The binder covered a patch of β-strands and neighbouring loops on a META domain-containing protein from Rhodospirillales, a surface of aromatic, small and charged side chains.

Target sequence: MSKLFSLILGTLLFAACTAETPDSFVGKEYKLQNAPANAEITLGFDGKENRFFGKSAINNYFGSYTLDGDKITFGPAGATMMAGPQELMTAEQEYLQFLPTVKQFKLDGEKLTLSGADGKELVFEETGTVSEN

Starting minibinder, 85 residues: GITIEYEPKDDYVIIYVYVDDPNIKYYKVFFAAQDAVLEADEKYDVDPDNIFVVKIYIPGKPPQRFAVTIDDDMIIFRPLPPENN

In silico complex, binder last:
């Protein structure tokens, strides 16, 4: 009789314990919101290694990052160097110049915010997972 | 998988990147190419210009060629015209 009562209480505690899952951008892809010139700027995070990649309006870019809690450091990016329309090249240059200034990130559901130089923030929205293809 | 071959020349290194999966994501190919460039830079005594030629072969796609340089820890892939187009 008293054992049945304890079982119900234990079930409630188990459900509460499963509610705390760390947020992670690992293995996810994101698209920059409000990009200049409506540029397609994406940022993806490989699921296996601390690697980032994306499209910076015109070119592909890729590199490694490090984490320390909510602090992120983007290392030097490799990139392709294709030419395109001037307004897209300007948007690309501004984005790629901002990335090495980033110091912190914030996750809020599907939104990723990167904070960098002079308090500038870029807000990305999740578009999918990397491991699907 | 991805298979890497190196062909060192007097002044530069040719890096062959053979992909066997036609559905591979491009970012994985570029990471493999980047790793191969860094390995070649460590292995071979090339000219200080650190010039590499990367040739990428993906099934069902035209071959891609890049002139690759390491510039202050950045690896830049500049497209080259197709060979004997």
């Amino acid at each position: 009789m008293s054992k049945l009562f304890s079982l119900i209480l234990g079930t409630l505690l188990f459900a509460a314990c499963t509610a705390e899952t760390p947020d992670s951008f690992v293995g996810k892809e994101y698209k920059l919101q409000n990009a200049p010139a409506n540029a397609e700027i994406t940022l993806g995070f490989d699921g296996k290694e601390n690697r980032f990649f994306g499209k910076s309006a015109i070119n592909n870019y890729f590199g490694s990052y490090t984490l320390d809690g909510d602090k992120i450091t983007f290392g030097p990016a490799g990139a392709t160097m294709m030419a395109g329309p001037q307004e897209l090249m300007t948007a690309e240059q501004e984005y790629l110049q901002f990335l090495p200034t980033v110091k912190q990130f914030k996750l809020d559901g599907e939104k990723l915010t990167l904070s960098g130089a002079d308090g500038k923030e870029l807000v990305f929205e999740e578009t999918g997972t990397v491991s699907e293809n | 998988g991805i298979t890497i071959e190196y062909e060192p020349k007097d002044d530069y290194v040719i890096i062959y990147v053979y992909v066997d999966d036609p559905n591979i994501k491009y970012y994985k190919v570029f990471f493999a190419a980047q790793d191969a460039v860094l390995e070649a830079d460590e292995k071979y005594d090339v000219d200080p210009d650190n010039i590499f030629v990367v040739k990428i072969y993906i099934p069902g796609k035209p071959p891609q060629r890049f002139a690759v340089t390491i510039d202050d820890d950045m690896i830049i892939f500049r497209p080259l015209p197709p060979e004997n187009n």

All structures were predicted, and each outcome reflects a computed assessment of the interface, not a measurement. The starting binder met the target mainly through helix 1 and strand 5. Each mutant was made from, and compared with, the best design so far, called the working design.

## Mutant 1

K25D replaced a loop lysine lying against target N133, and F31E a helix 1 ring touching target R51, F62 and G63. The mutant ranked lower and was dropped. Its position on the target could not be modelled reliably; trading aromatic packing for a carboxylate was a plausible cause.

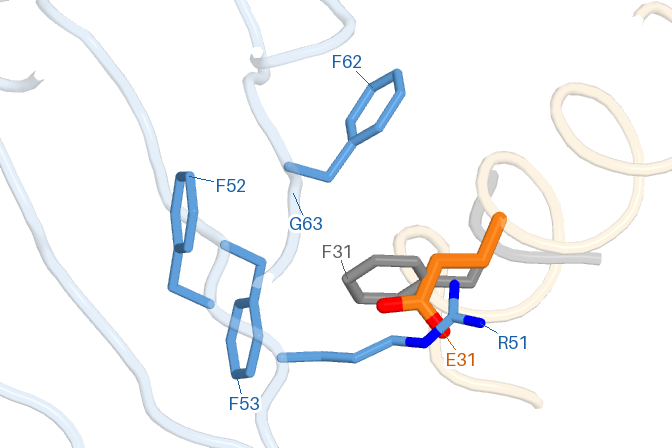
F31E beside target R51, F53 and F62, with the old side chain gray, the new one orange and target residues blue. Each close-up shows one of several predicted models, with close polar atoms joined by dashes; the description keeps to bonds found in a majority of the models.

## Mutant 2

In helix 1, F30Q changed a ring resting on target F62 and T80, and D35G an aspartate salt-bridged to target R51. Much weaker binding was predicted. No dependable binding mode emerged. Lost packing, the missing charge pair or glycine's tendency to loosen helices could each have contributed.

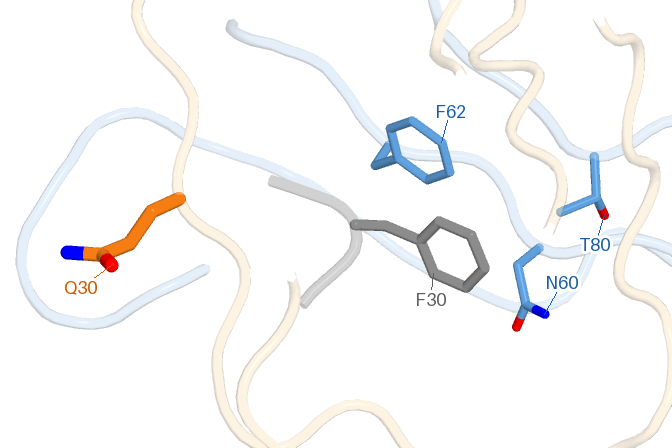
F30Q near target N60, F62 and T80, with the mutant superimposed on the earlier pose.

## Mutant 3

M74Q and P79G altered strand 5 residues that only grazed the target, at P76/A77 and M81/M82 respectively. The ranking hardly moved, and the starting design was retained. Although the binder shifted, both replacements still made only glancing contact, suggesting that neither original side chain was essential.

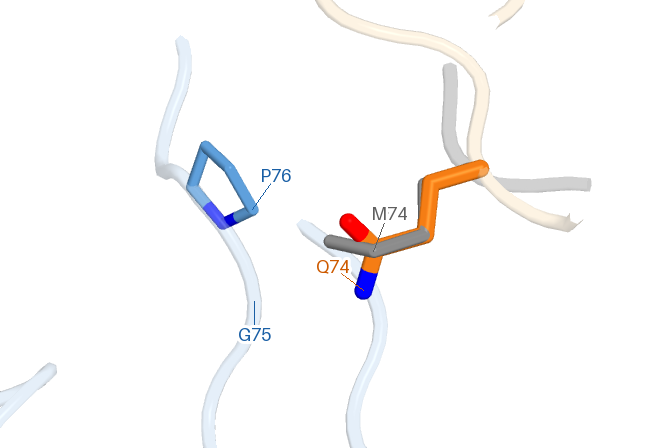
M74Q near target G75 and P76, with the old binder superimposed on the new pose.

## Mutant 4

In helix 1, K28R replaced a lysine with no consistent partner, and F30M the ring against target F62 and T80. This mutant ranked far higher and became the working design. R28 formed a salt bridge with target D46 and hydrogen-bonded to the backbone of target N133, despite the nearby positive charge of target K48. M30 stayed against target F62. Arginine's broad guanidinium group probably helped anchor the helix, though the two mutations were not tested separately.

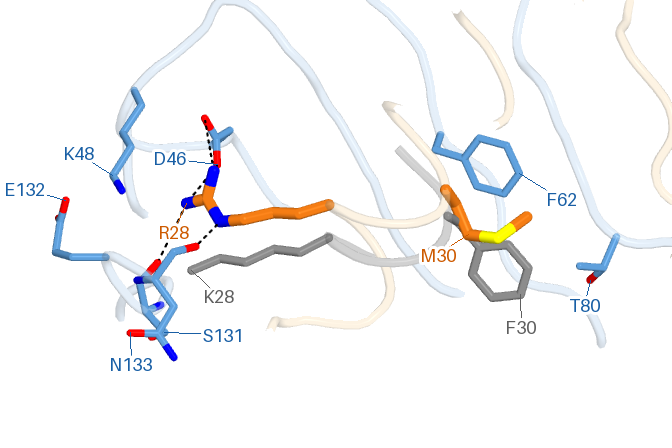
K28R and F30M with target D46, K48, F62, T80 and N133.

## Mutant 5

M30E and Q34E made two helix residues on target F62 acidic. Predicted binding was about the same, and neither mutation was kept. Both glutamates still lay against that ring, with E30 hydrogen-bonding to target N60 and E34 to the backbone of target G78. These gains may have been offset by R28 losing target N133.

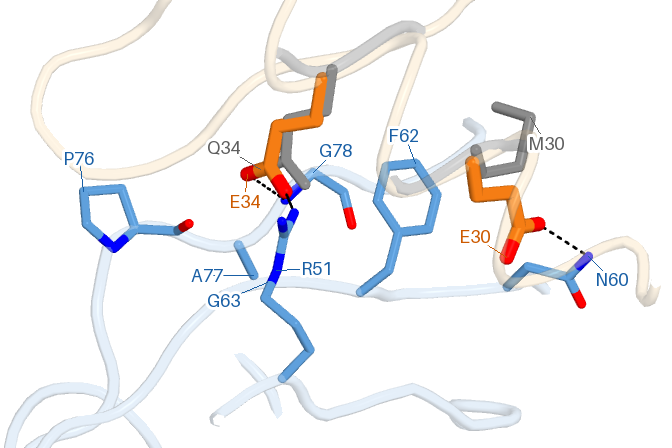
M30E and Q34E around target N60, F62 and G78.

## Mutant 6

In strand 5, M74Y replaced a methionine brushing target A77, A79 and L96, and I75S an isoleucine whose backbone paired with target A77 and A79. The result was expected to be a weaker binder. Y74 settled against target P76 and A77, but S75 kept only the bond to target A79. Serine, which favors strands less than isoleucine does, may have loosened the pairing.

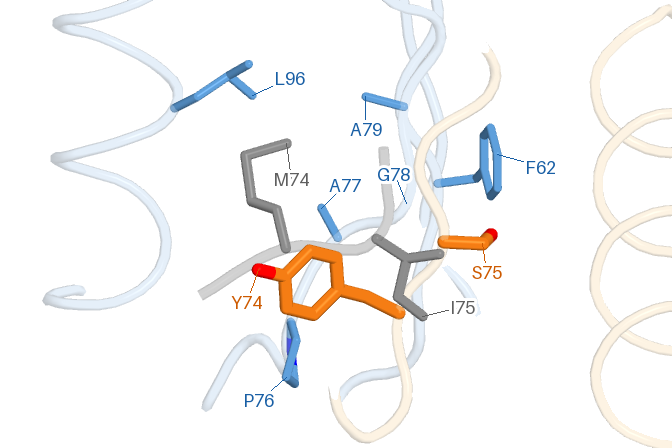
M74Y and I75S alongside target P76, A77 and A79.

## Mutant 7

Y27K changed a helix tyrosine touching target F53 and V130, and I76L a strand residue on target M81. The mutant ranked about level with the working design, which stayed in place. K27 still reached target F53 and hydrogen-bonded to the backbone of target S131, while L76 retained target M81. Lysine's long hydrocarbon stem apparently could stand in for the ring.

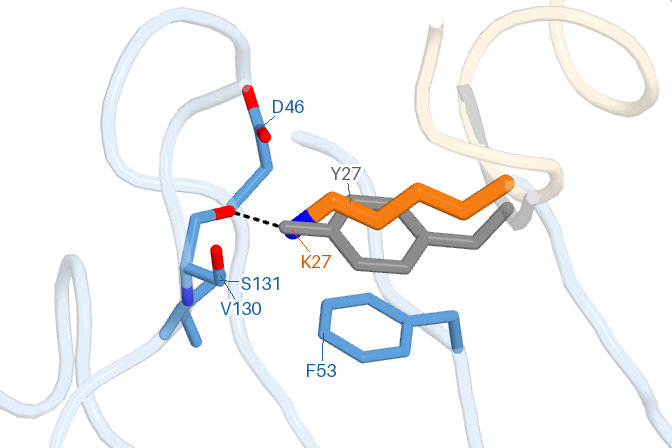
Y27K with target F53, V130 and S131.

## Mutant 8

R28Q replaced the arginine engaging target D46 and N133. F77Q replaced a strand 5 residue whose ring lay on target F62, A79 and T80 and whose backbone paired with target A79 and M81. The ranking fell steeply. The complex could not be predicted with confidence, perhaps because a salt bridge and a hydrophobic anchor were removed together.

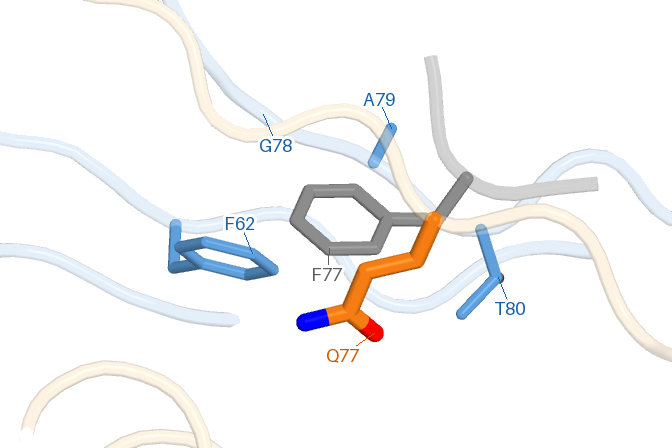
F77Q beside target F62, A79 and T80.

## Mutant 9

Y27E replaced the tyrosine on target F53 and V130, and M74E the methionine skimming target A77, A79 and L96. A much weaker binder was expected. E27 touched only target F53, E74 remained peripheral, and binder I75 lost its backbone bond to target A77. Since lysine had been tolerated at position 27, negative charge near target D46 was a likely problem.

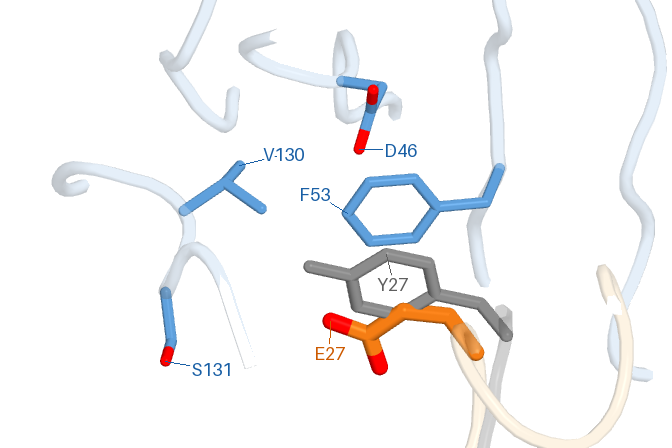
Y27E near target D46, F53 and V130.

## Mutant 10

Y27E, again at the tyrosine on target F53 and V130, was paired with V68L, at a strand 4 position without regular target contact. This mutant ranked far lower. E27 kept only target F53, and L68 gained no partner. The repeated drop pointed to the glutamate, although an internal effect of L68 could not be excluded.

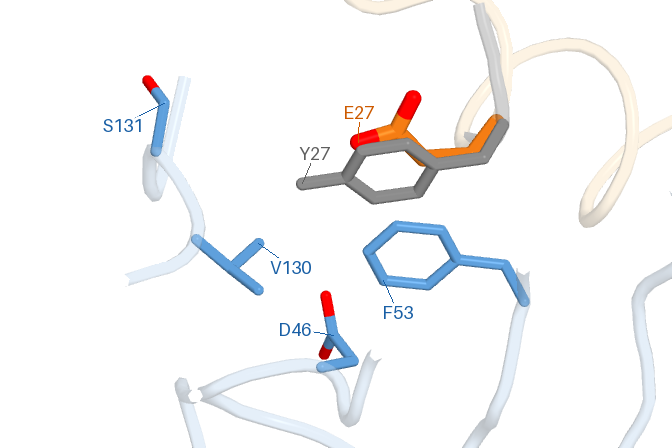
Y27E among target D46, F53, V130 and S131.

## Mutant 11

M30I altered the methionine on target F62, and F31Y the ring nestled among target D46, R51, F52, F53 and F62. Predicted binding weakened. I30 added contacts with target N60 and T80, and Y31 hydrogen-bonded to target D46, but the binder shifted and R28 lost its salt bridge. The new hydroxyl may have competed with the arginine for that aspartate.

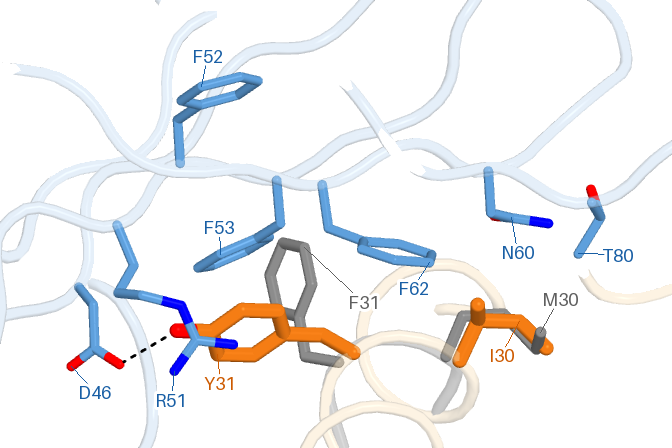
M30I and F31Y near target D46, N60 and F62, with the old binder superimposed on the new pose.

## Mutant 12

R28A shortened the partner of target D46 and N133, while I75K changed the strand residue paired with target A77 and A79. Together they ranked lower. A28 made no lasting contact, and K75 held only the bond to target A79. Both the missing salt bridge and the shorter strand pairing probably mattered.

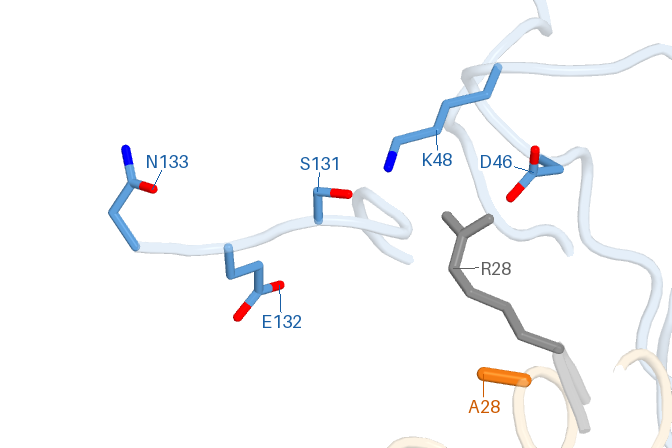
R28A with target D46, K48 and N133.

## Mutant 13

R28D reversed the charge facing target D46, and M74K replaced the methionine loosely touching target A77, A79 and L96. The mutant was expected to bind more weakly. D28 sat close to target D46, presumably turning attraction into repulsion, while K74 merely brushed target A77.

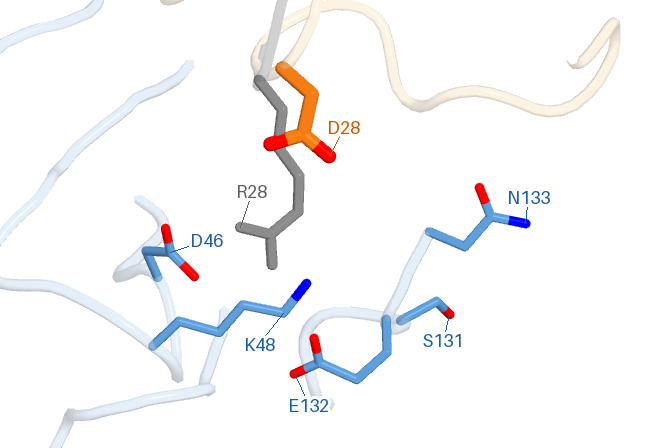
R28D next to target D46 and K48.

## Mutant 14

Q34R changed the helix glutamine on target F62, and F66I a strand 4 ring just reaching target T80. The mutant ranked far below the working design. R34 stayed on target F62, I66 had no regular partner, and binder F31 lost target D46 and F53. A bulky cation may have unsettled the helix, but the contacts did not clearly explain so large a drop.

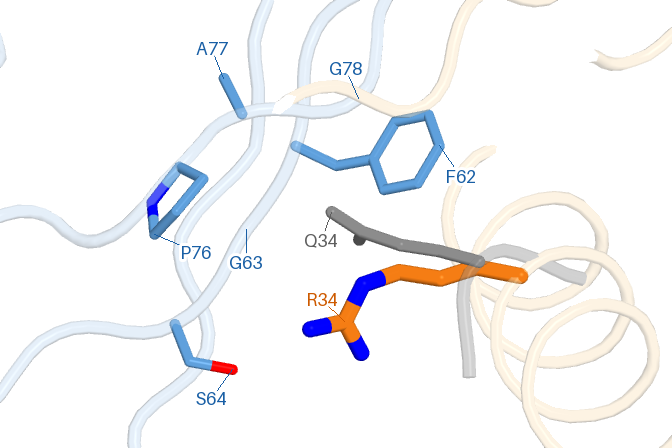
Q34R near target F62, P76 and A77.

## Mutant 15

F66H replaced the ring at the edge of target T80, and R78E a strand 5 arginine lying on target M81. Expected binding was essentially unchanged, and the pair was not adopted. H66 made no consistent contact and E78 only grazed target M81, so both original side chains seemed dispensable.

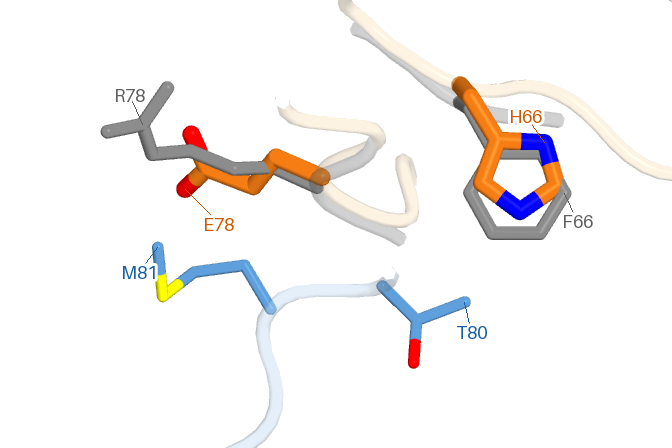
F66H and R78E with target T80 and M81.

## Mutant 16

I76F and F77I swapped neighbouring strand residues, the first on target M81 and the second on target F62, A79 and T80. The swap ranked much lower. No reliable placement was found. Taken with mutant 8, this suggested that position 77 needed its ring, and that one placed next door could not substitute.

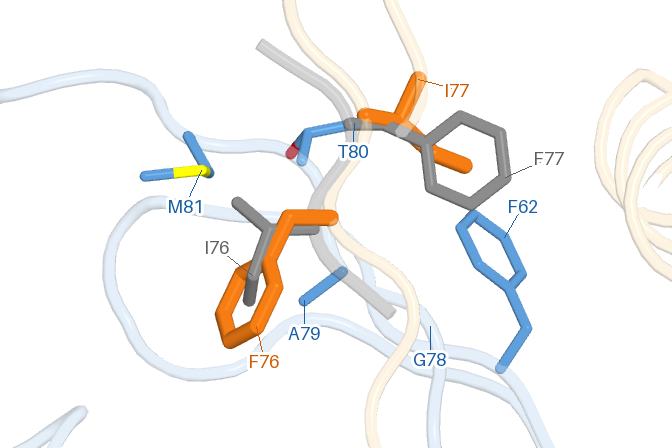
I76F and F77I beside target F62, A79, T80 and M81.

## Mutant 17

M30L and Q34Y changed two helix residues contacting target F62. The prediction was for a weaker binder. Both kept that contact; L30 also reached target N60, and Y34 met target G78 and hydrogen-bonded to the backbone of target P76. However, binder F31 lost target D46 and F53, and binder Y27 lost target V130. Accommodating the bulky Y34 may have cost packing elsewhere along the helix.

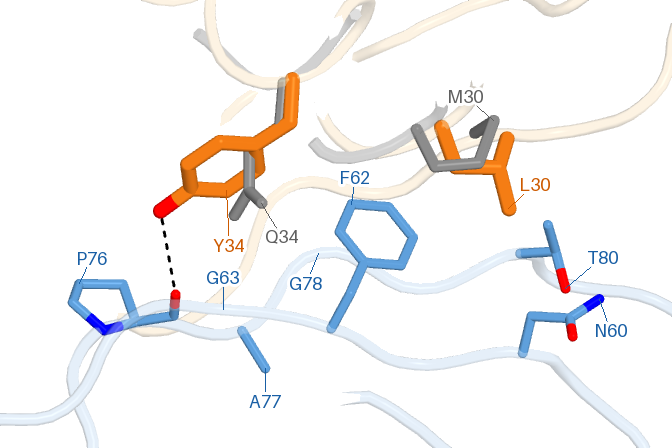
M30L and Q34Y with target N60, F62, P76 and G78.

## Mutant 18

Q34L replaced the glutamine on target F62, and I75M the isoleucine backbone-paired with target A77 and A79. The mutant ranked higher and became the working design. L34 spanned target F62 and A77, M75 preserved both backbone bonds, and binder M74 settled onto target A77 and G78. Leucine plausibly suited this nonpolar patch, though either mutation could have supplied the gain.

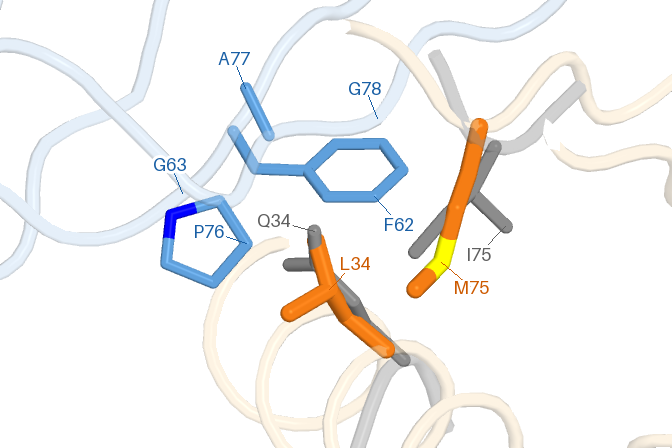
Q34L and I75M against target F62, A77 and G78.

## Mutant 19

F66Y altered a ring by then resting on target T80, and M75L the residue paired with target A77 and A79. The mutant was expected to be a stronger binder, and both mutations were kept. Y66 touched target T80 only lightly, and L75 made the same backbone bonds, so the contacts left the gain unexplained.

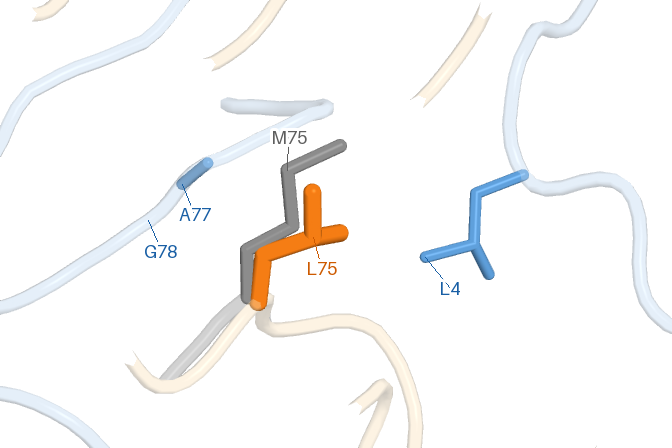
M75L near target L4, A77 and G78.

## The resulting design

Mutant 19 was the best overall and ranked far higher than the start, carrying K28R, F30M, Q34L, F66Y and I75L in a confidently predicted complex.

Final sequence: GITIEYEPKDDYVIIYVYVDDPNIKYYRVMFAALDAVLEADEKYDVDPDNIFVVKIYIPGKPPQRYAVTIDDDMLIFRPLPPENN

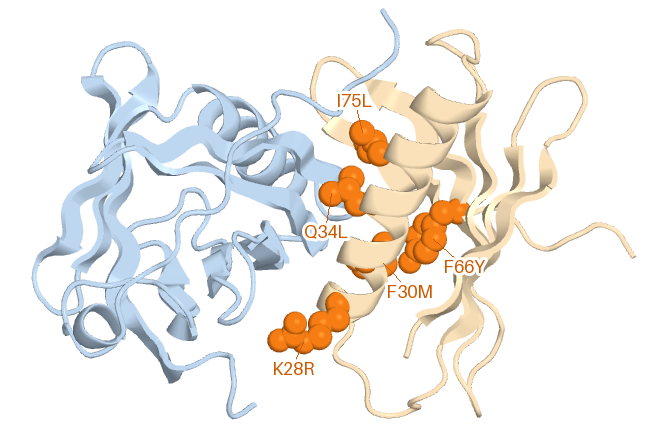
The final complex, with the target pale blue, the binder pale orange and side chains that differ from the start as orange spheres.

Because mutations came in pairs, preferences at single positions remained inferences. The predictions favored nonpolar packing around target F62, supplied by phenylalanines at binder positions 31 and 77, methionine at 30 and leucine at 34. Beside this cluster, they favored arginine at 28 facing target D46, with binder D35 still paired to target R51. Strand 5 fared best with its backbone bonded to target A77, A79 and M81 and a hydrophobic residue such as leucine at 75, whereas binder positions 74, 78 and 79 accepted some change.

The predictions disfavored acids at binder positions 27, 28 and 31, near target D46, as well as tyrosine at 31, arginine or tyrosine at 34, serine or lysine at 75, and loss of the ring at 77.